# Design review of a nanobody against a putative TIGR02646 family protein

Target sequence: MITEIFLTSCSDENTCGHWKQSDWDNKLFINPVEENPEEYFSYSIRTGKIIPKEEIGLKYEKAIKTIEILNLNENKLCEYRKKYINQIINSIRNFKNDDEKIEIINYFDELPTLKKFLIGNIKIL

Starting nanobody: QVQLQESGGGLVQAGGSLRLSCAASGSFSDIIYMDWDRQAPGKQRELVATIDDGGYTYYADSVKGRFTISRDNAKNTVYLQMNSLKPEDTAVYYCNAVAELDDVTLGNYWGQGTQVTVSS

Backbone model:
């Protein structure tokens, strides 16, 4: 869960190496040890972008700052997430039972926060 | 909101062909995928074919090789070309779409259905 956000964002050395301690603001930084990423992030299925879950407020500001500092919407990351989303959706859409769909999604072993976003939308998918 | 309008159903002899169309209209940023489902009298609705916004397709085993789904993104329209039709293909065919309405909102929409009747 926490690893999903930070390991994916660190797949490119320039992305991780750009993060300086002086950019560190405890009020605007999501601490993955103490905070649940599911409360901060959502996803665009069309683009694979990670986006703030809230529209305003402290959680919005923290999500925006985290996305910016870690460059979470770099093109390769968005493409990876989009391909992963498509793979999951194509695996479930020939099933009508939501419990079967959820079981299939849980078989995928990466990006747990993204998987939980898809499960939260299972009635639509 | 998204509205789906099916067309192209009707009566056809076994071995014949029909082409169904489903046009999406309304307010949306993307149609993520579109399906054709069918429901024969006294049976459960079943998935027939699906196509996503990248062109990936899936077909039920009962129609594979006979039916072709395609998509015109400029018209937001999906087509189902049905060849070598059999009496067991007789059903109401429904268009279904999952749409991204804006960056944060998803919706699932159904058309009203179109009757396909295949006589022997």

Numbering is sequential along each chain and follows no antibody scheme. All structures and outcomes here were computed from models of the interface, and none was measured.

The site combined a helical face, carrying target K82, I89, N90 and R93, with a loop at I45 and R46 and a hydrophobic patch around I124. In the starting model, the binder's CDR2 and Y33 of CDR1 met the helical face. Binder D30, I32 and E100 met the loop, while L106 and N108 of CDR3 lay against the patch. Each step was made on the best design so far, called the parent sequence.

1. Relative to the starting sequence, Y58N + N108T gave an equivalent predicted binder and was not kept. In CDR2, asparagine retained the hydrogen bond to target N94 but lacked the ring's packing. In CDR3, threonine still lay against target I124 but lost the hydrogen bond to its backbone. The separate effects were unresolved.

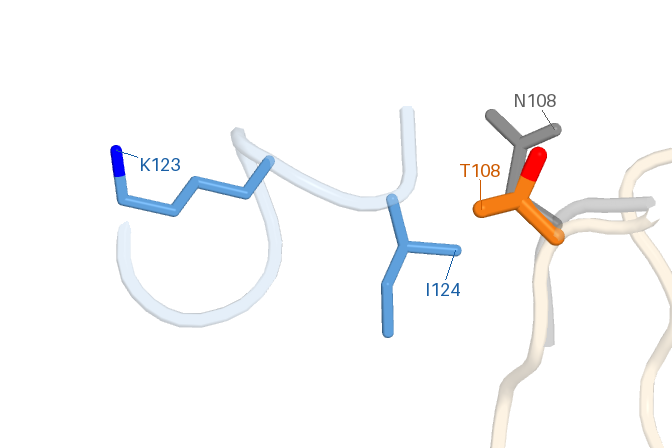
N108T beside target K123 and I124, with the old side chain in gray, the new one in orange and target residues in blue. Each close-up shows one of several predicted models, with close polar atoms joined by dashes; only those that persist from model to model count as bonds in the text.

2. The computed affinity of the I51Y variant declined relative to the parent sequence, and it was dropped. This CDR2 position only grazed target R93 with either side chain. The salt bridge from binder E100 to target R46 disappeared, suggesting that the larger ring acted indirectly.

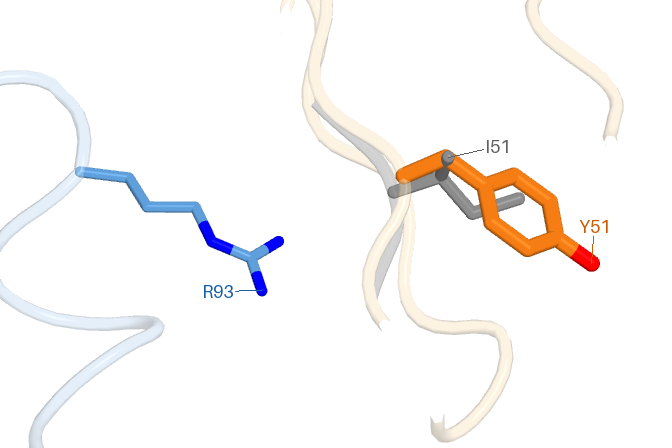
Binder mutation I51Y with target R93.

3. V104A had a strongly favorable effect on predicted binding and was carried forward. Valine in CDR3 had rested against target I51, whereas alanine only brushed target Y43 and I51. Reduced contact did not itself explain the gain, though a smaller side chain may have let the loop settle more comfortably.

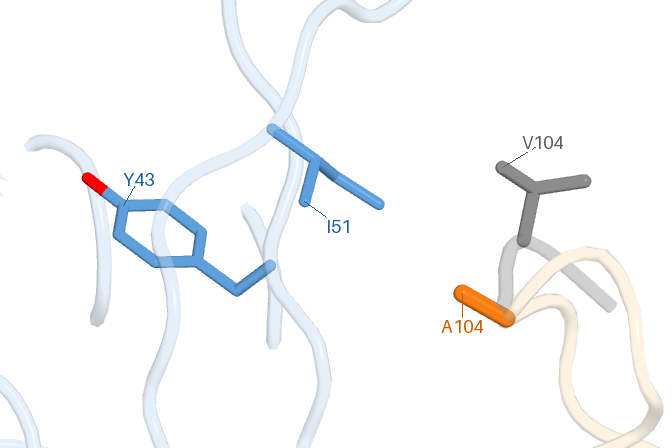
V104A with target Y43 and I51.

4. The Y33M mutant was expected to bind about as well as the parent sequence and was not adopted. Tyrosine had hydrogen-bonded to target R93 and the L125 backbone. Methionine lost those bonds but kept the packing against target I89 and R93 and added N90. New hydrogen bonds from binder D53 to target N86 and binder N96 to target R93 may have compensated, although binder V98 lost its packing against target I124.

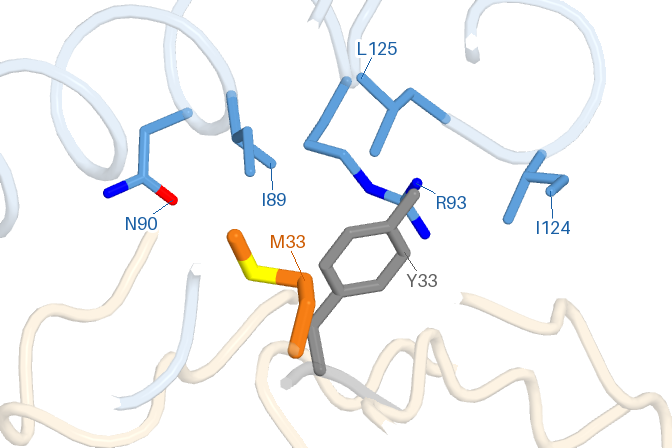
Y33M with target I89, N90, R93, I124 and L125.

5. Y33S made the nanobody a far poorer predicted binder and was rejected. The variant could not be placed reliably on the target. Since methionine had been tolerated, the likely problem was that serine was too short to cover target I89 and R93.

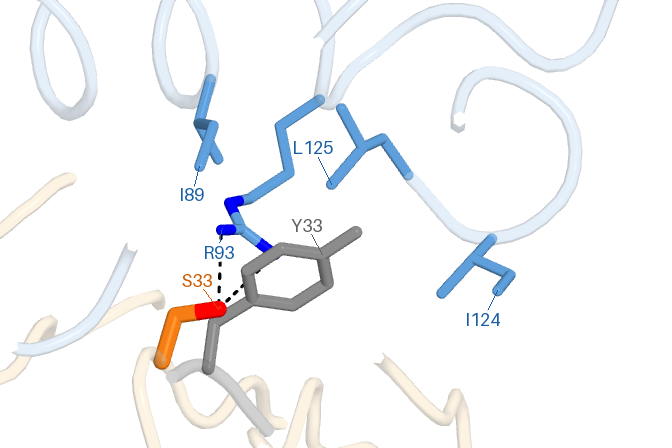
Y33S with target I89, R93, I124 and L125.

6. With Y58N alone, modelled affinity improved, and this variant became the parent sequence. Tyrosine had packed against target N94 and hydrogen-bonded to it, while asparagine hardly reached it, so the contacts did not explain the gain. N108T may have masked a benefit in step 1, but that design also lacked V104A.

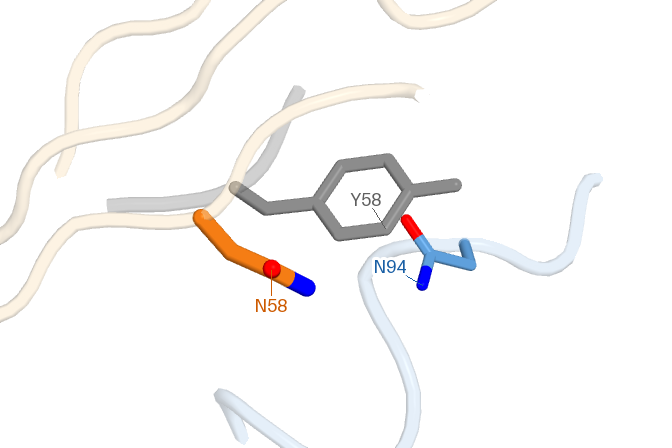
Y58N with target N94.

7. I32V was neutral for predicted binding and was left out. The shorter CDR1 side chain stayed against target I45 but no longer packed against R46, suggesting that the latter contact was dispensable.

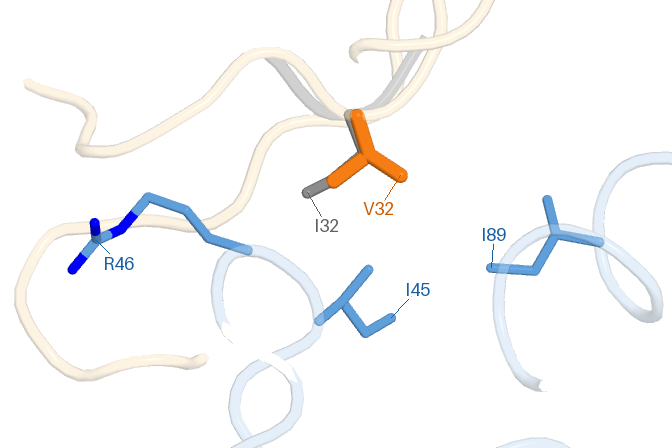
I32V with target I45, R46 and I89.

8. The T50I mutant was expected to bind less tightly than the parent sequence and was discarded. Threonine in CDR2 had scarcely met target R93, and isoleucine pressed against it. The arginine gained a salt bridge to binder D52 but lost one to binder D35, along with its hydrogen bond and packing with binder Y33. The added hydrophobic bulk probably disturbed a more useful polar arrangement.

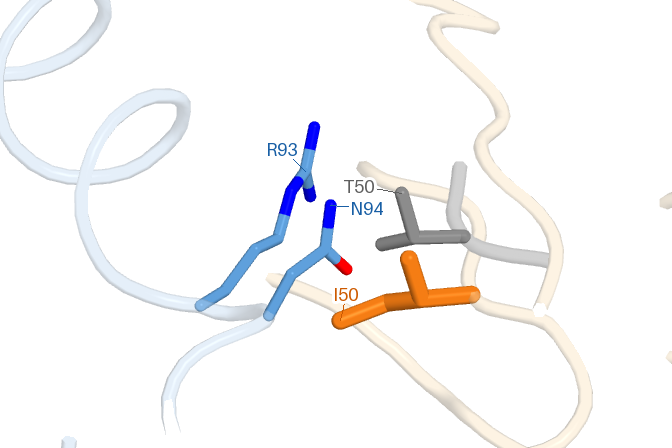
T50I with target R93 and N94.

9. G107S yielded a predicted binder equivalent to the parent sequence, so glycine stayed. Either residue at this CDR3 position made only glancing contact with target I124. Binder E100 gained a salt bridge to target R46 without evident benefit.

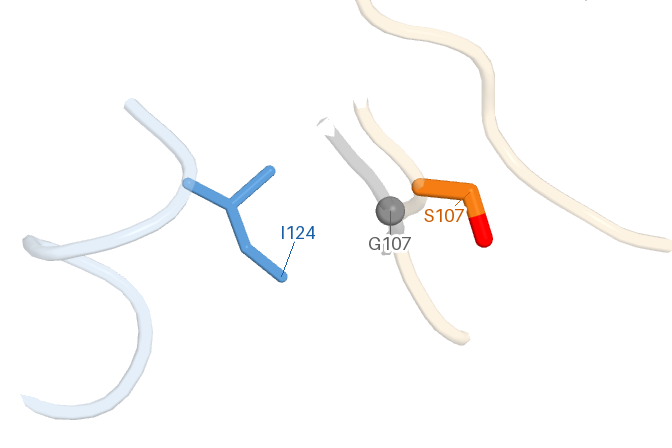
G107S with target I124.

10. Computed affinity fell sharply with Y56F + E100L, and the pair was rejected. The variant had no dependable pose. In the parent sequence, Y56 had rested on target N90, and E100 had hydrogen-bonded to target S44 and the backbone of I45 and R46. A leucine side chain cannot make such bonds, which made it the likelier cause, although neither mutation was tested alone.

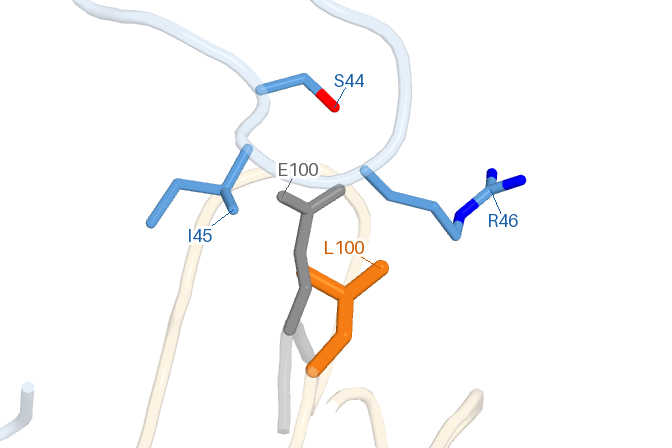
E100L with target S44, I45 and R46.

11. N108I was strongly unfavorable for predicted binding and was dropped. Asparagine had lain against target I124 and hydrogen-bonded to its backbone, whereas the variant's placement was uncertain. Threonine had lost that bond in step 1 without a net penalty for the pair, so isoleucine's greater bulk and lack of polarity may also have mattered.

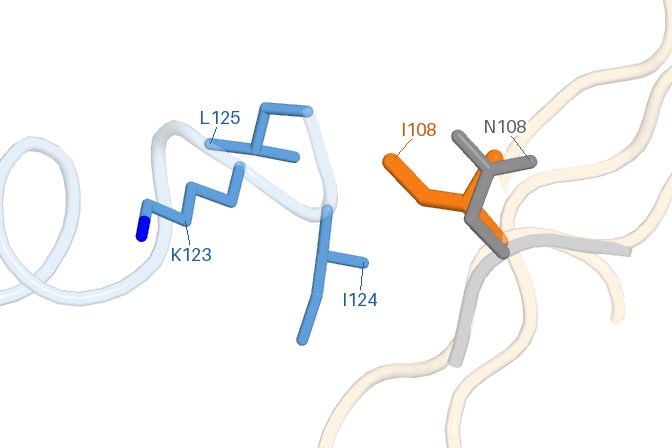
N108I overlaid on the parent pose, with target K123, I124 and L125.

12. The L106F mutant was expected to bind far more weakly and was not kept. Leucine in CDR3 sat among target I45, N121 and I124. Phenylalanine retained those contacts and also reached target F117 and L125, while binder E100 gained a salt bridge to target R46. The broader contact did not account for the loss, though the ring may have crowded a space suited to leucine.

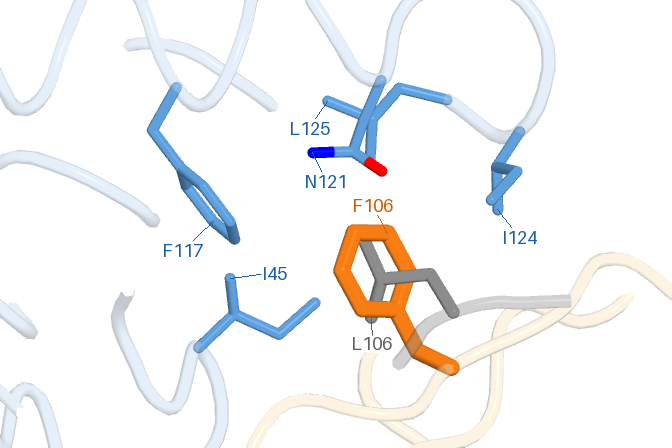
L106F with target I45, F117, N121, I124 and L125.

13. D30Y left the nanobody a comparable predicted binder and was not adopted. The CDR1 tyrosine kept aspartate's packing against target R46 and added I45. Elsewhere, target R93 exchanged its hydrogen bond with binder Y33 for one with binder T50, and binder D53 lost its salt bridge to target K82. Gains and losses may have cancelled.

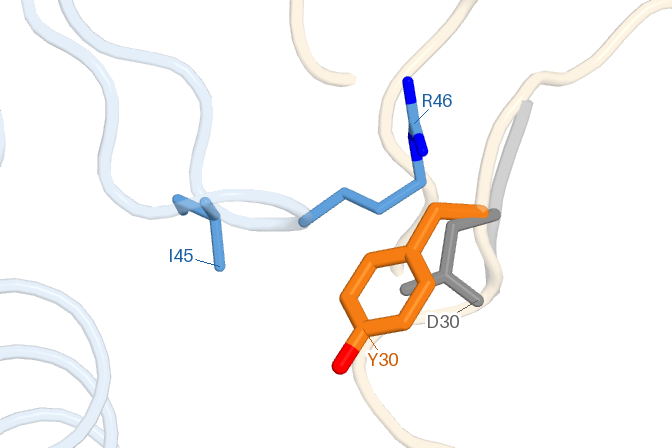
D30Y with target I45 and R46.

14. Modelled affinity declined steeply with E100N + N108A, and the parent sequence stood. No reliable binding geometry emerged. Asparagine lacked glutamate's reach and charge at the target's S44 to R46 segment, and alanine's side chain could not bond to the target I124 backbone. Either change, or both, could have been responsible.

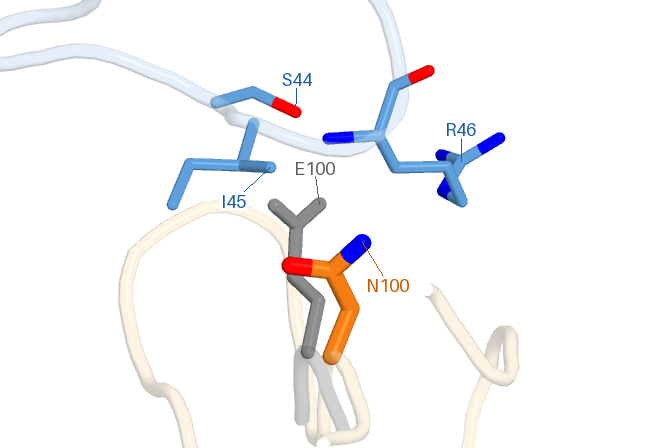
E100N with target S44, I45 and R46.

15. L106G had a strongly unfavorable effect on predicted binding and was rejected. Glycine removed the side chain that had filled the space among target I45, N121 and I124, and the pose became uncertain. Together with L106F, this suggested a need for a hydrophobic residue of intermediate size.

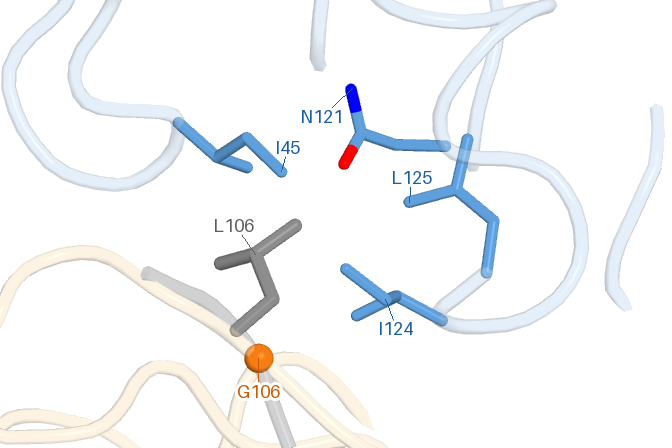
L106G with target I45, N121, I124 and L125.

16. The D30G mutant was expected to bind more tightly and became the parent sequence. Glycine gave up most of aspartate's contact with target R46, but binder S29 now packed against that arginine and binder E100 formed a salt bridge with it. Binder D53 also gained a hydrogen bond to target N86. Because tyrosine had removed the charge without benefit, glycine's small size or flexibility was the more plausible explanation.

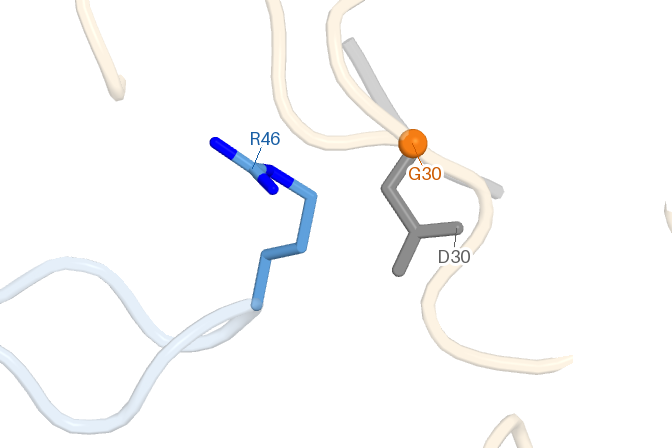
D30G with target R46.

17. Relative to the parent sequence, Y33Q + V98L gave a better predicted binder, and both mutations were kept. Glutamine stayed against target R93 and hydrogen-bonded to N90, giving up tyrosine's bonds to R93 and the L125 backbone. In CDR3, valine had contacted target I124, whereas leucine reached I89 and L125, both former partners of the tyrosine. Binder D103 also gained packing against target I51, and binder A104 against target F117. The mutations may have been complementary, but neither was isolated.

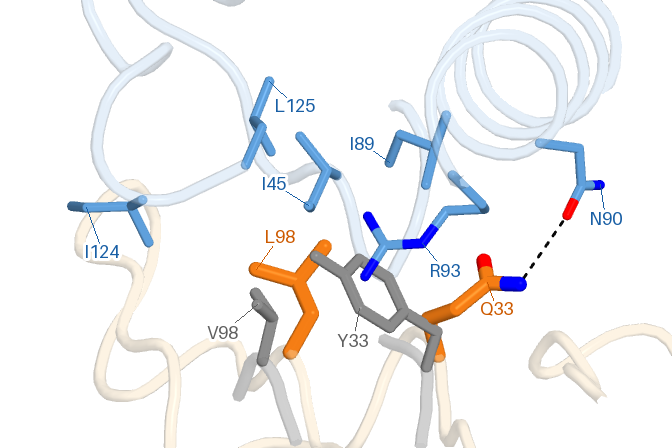
Y33Q + V98L with target I45, I89, N90, R93, I124 and L125.

The best design carried D30G + Y33Q + Y58N + V98L + V104A. It was predicted to bind far better than the starting nanobody, and its interface was modelled with confidence.

Final nanobody: QVQLQESGGGLVQAGGSLRLSCAASGSFSGIIQMDWDRQAPGKQRELVATIDDGGYTNYADSVKGRFTISRDNAKNTVYLQMNSLKPEDTAVYYCNALAELDDATLGNYWGQGTQVTVSS

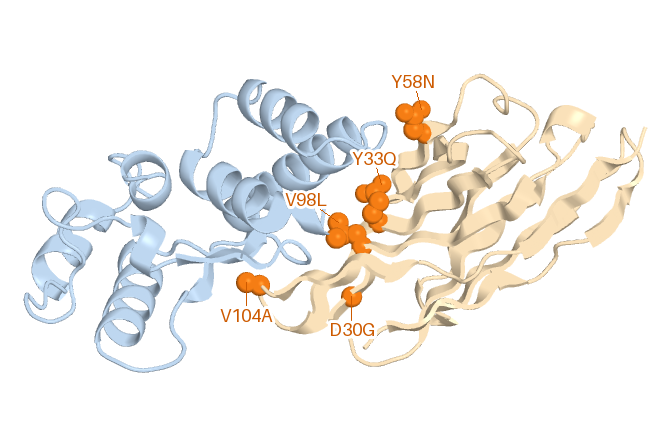
The final complex, with the target in pale blue, the binder in pale orange and side chains that differ from the start as orange spheres.

The predictions favored a binder that held the target's hydrophobic patch and neighboring loop through CDR3. That meant leucine at binder position 106, against target I45, N121 and I124, and asparagine at 108, bonded to the target I124 backbone. Glutamate at binder position 100 suited target S44 to R46, although it was only ever replaced alongside another mutation.

On the helical face, the favored design paired binder D35 with target R93 and binder D53 with target K82. Binder position 33 appeared to need a side chain long enough to reach target R93, and glutamine there did best in combination with leucine at 98. Smaller residues were preferred at binder positions 30, 58 and 104, namely glycine, asparagine and alanine. The models disfavored serine at binder position 33, isoleucine at 50 or 108, tyrosine at 51, and either phenylalanine or glycine at 106. Added contact alone was a poor guide to predicted affinity.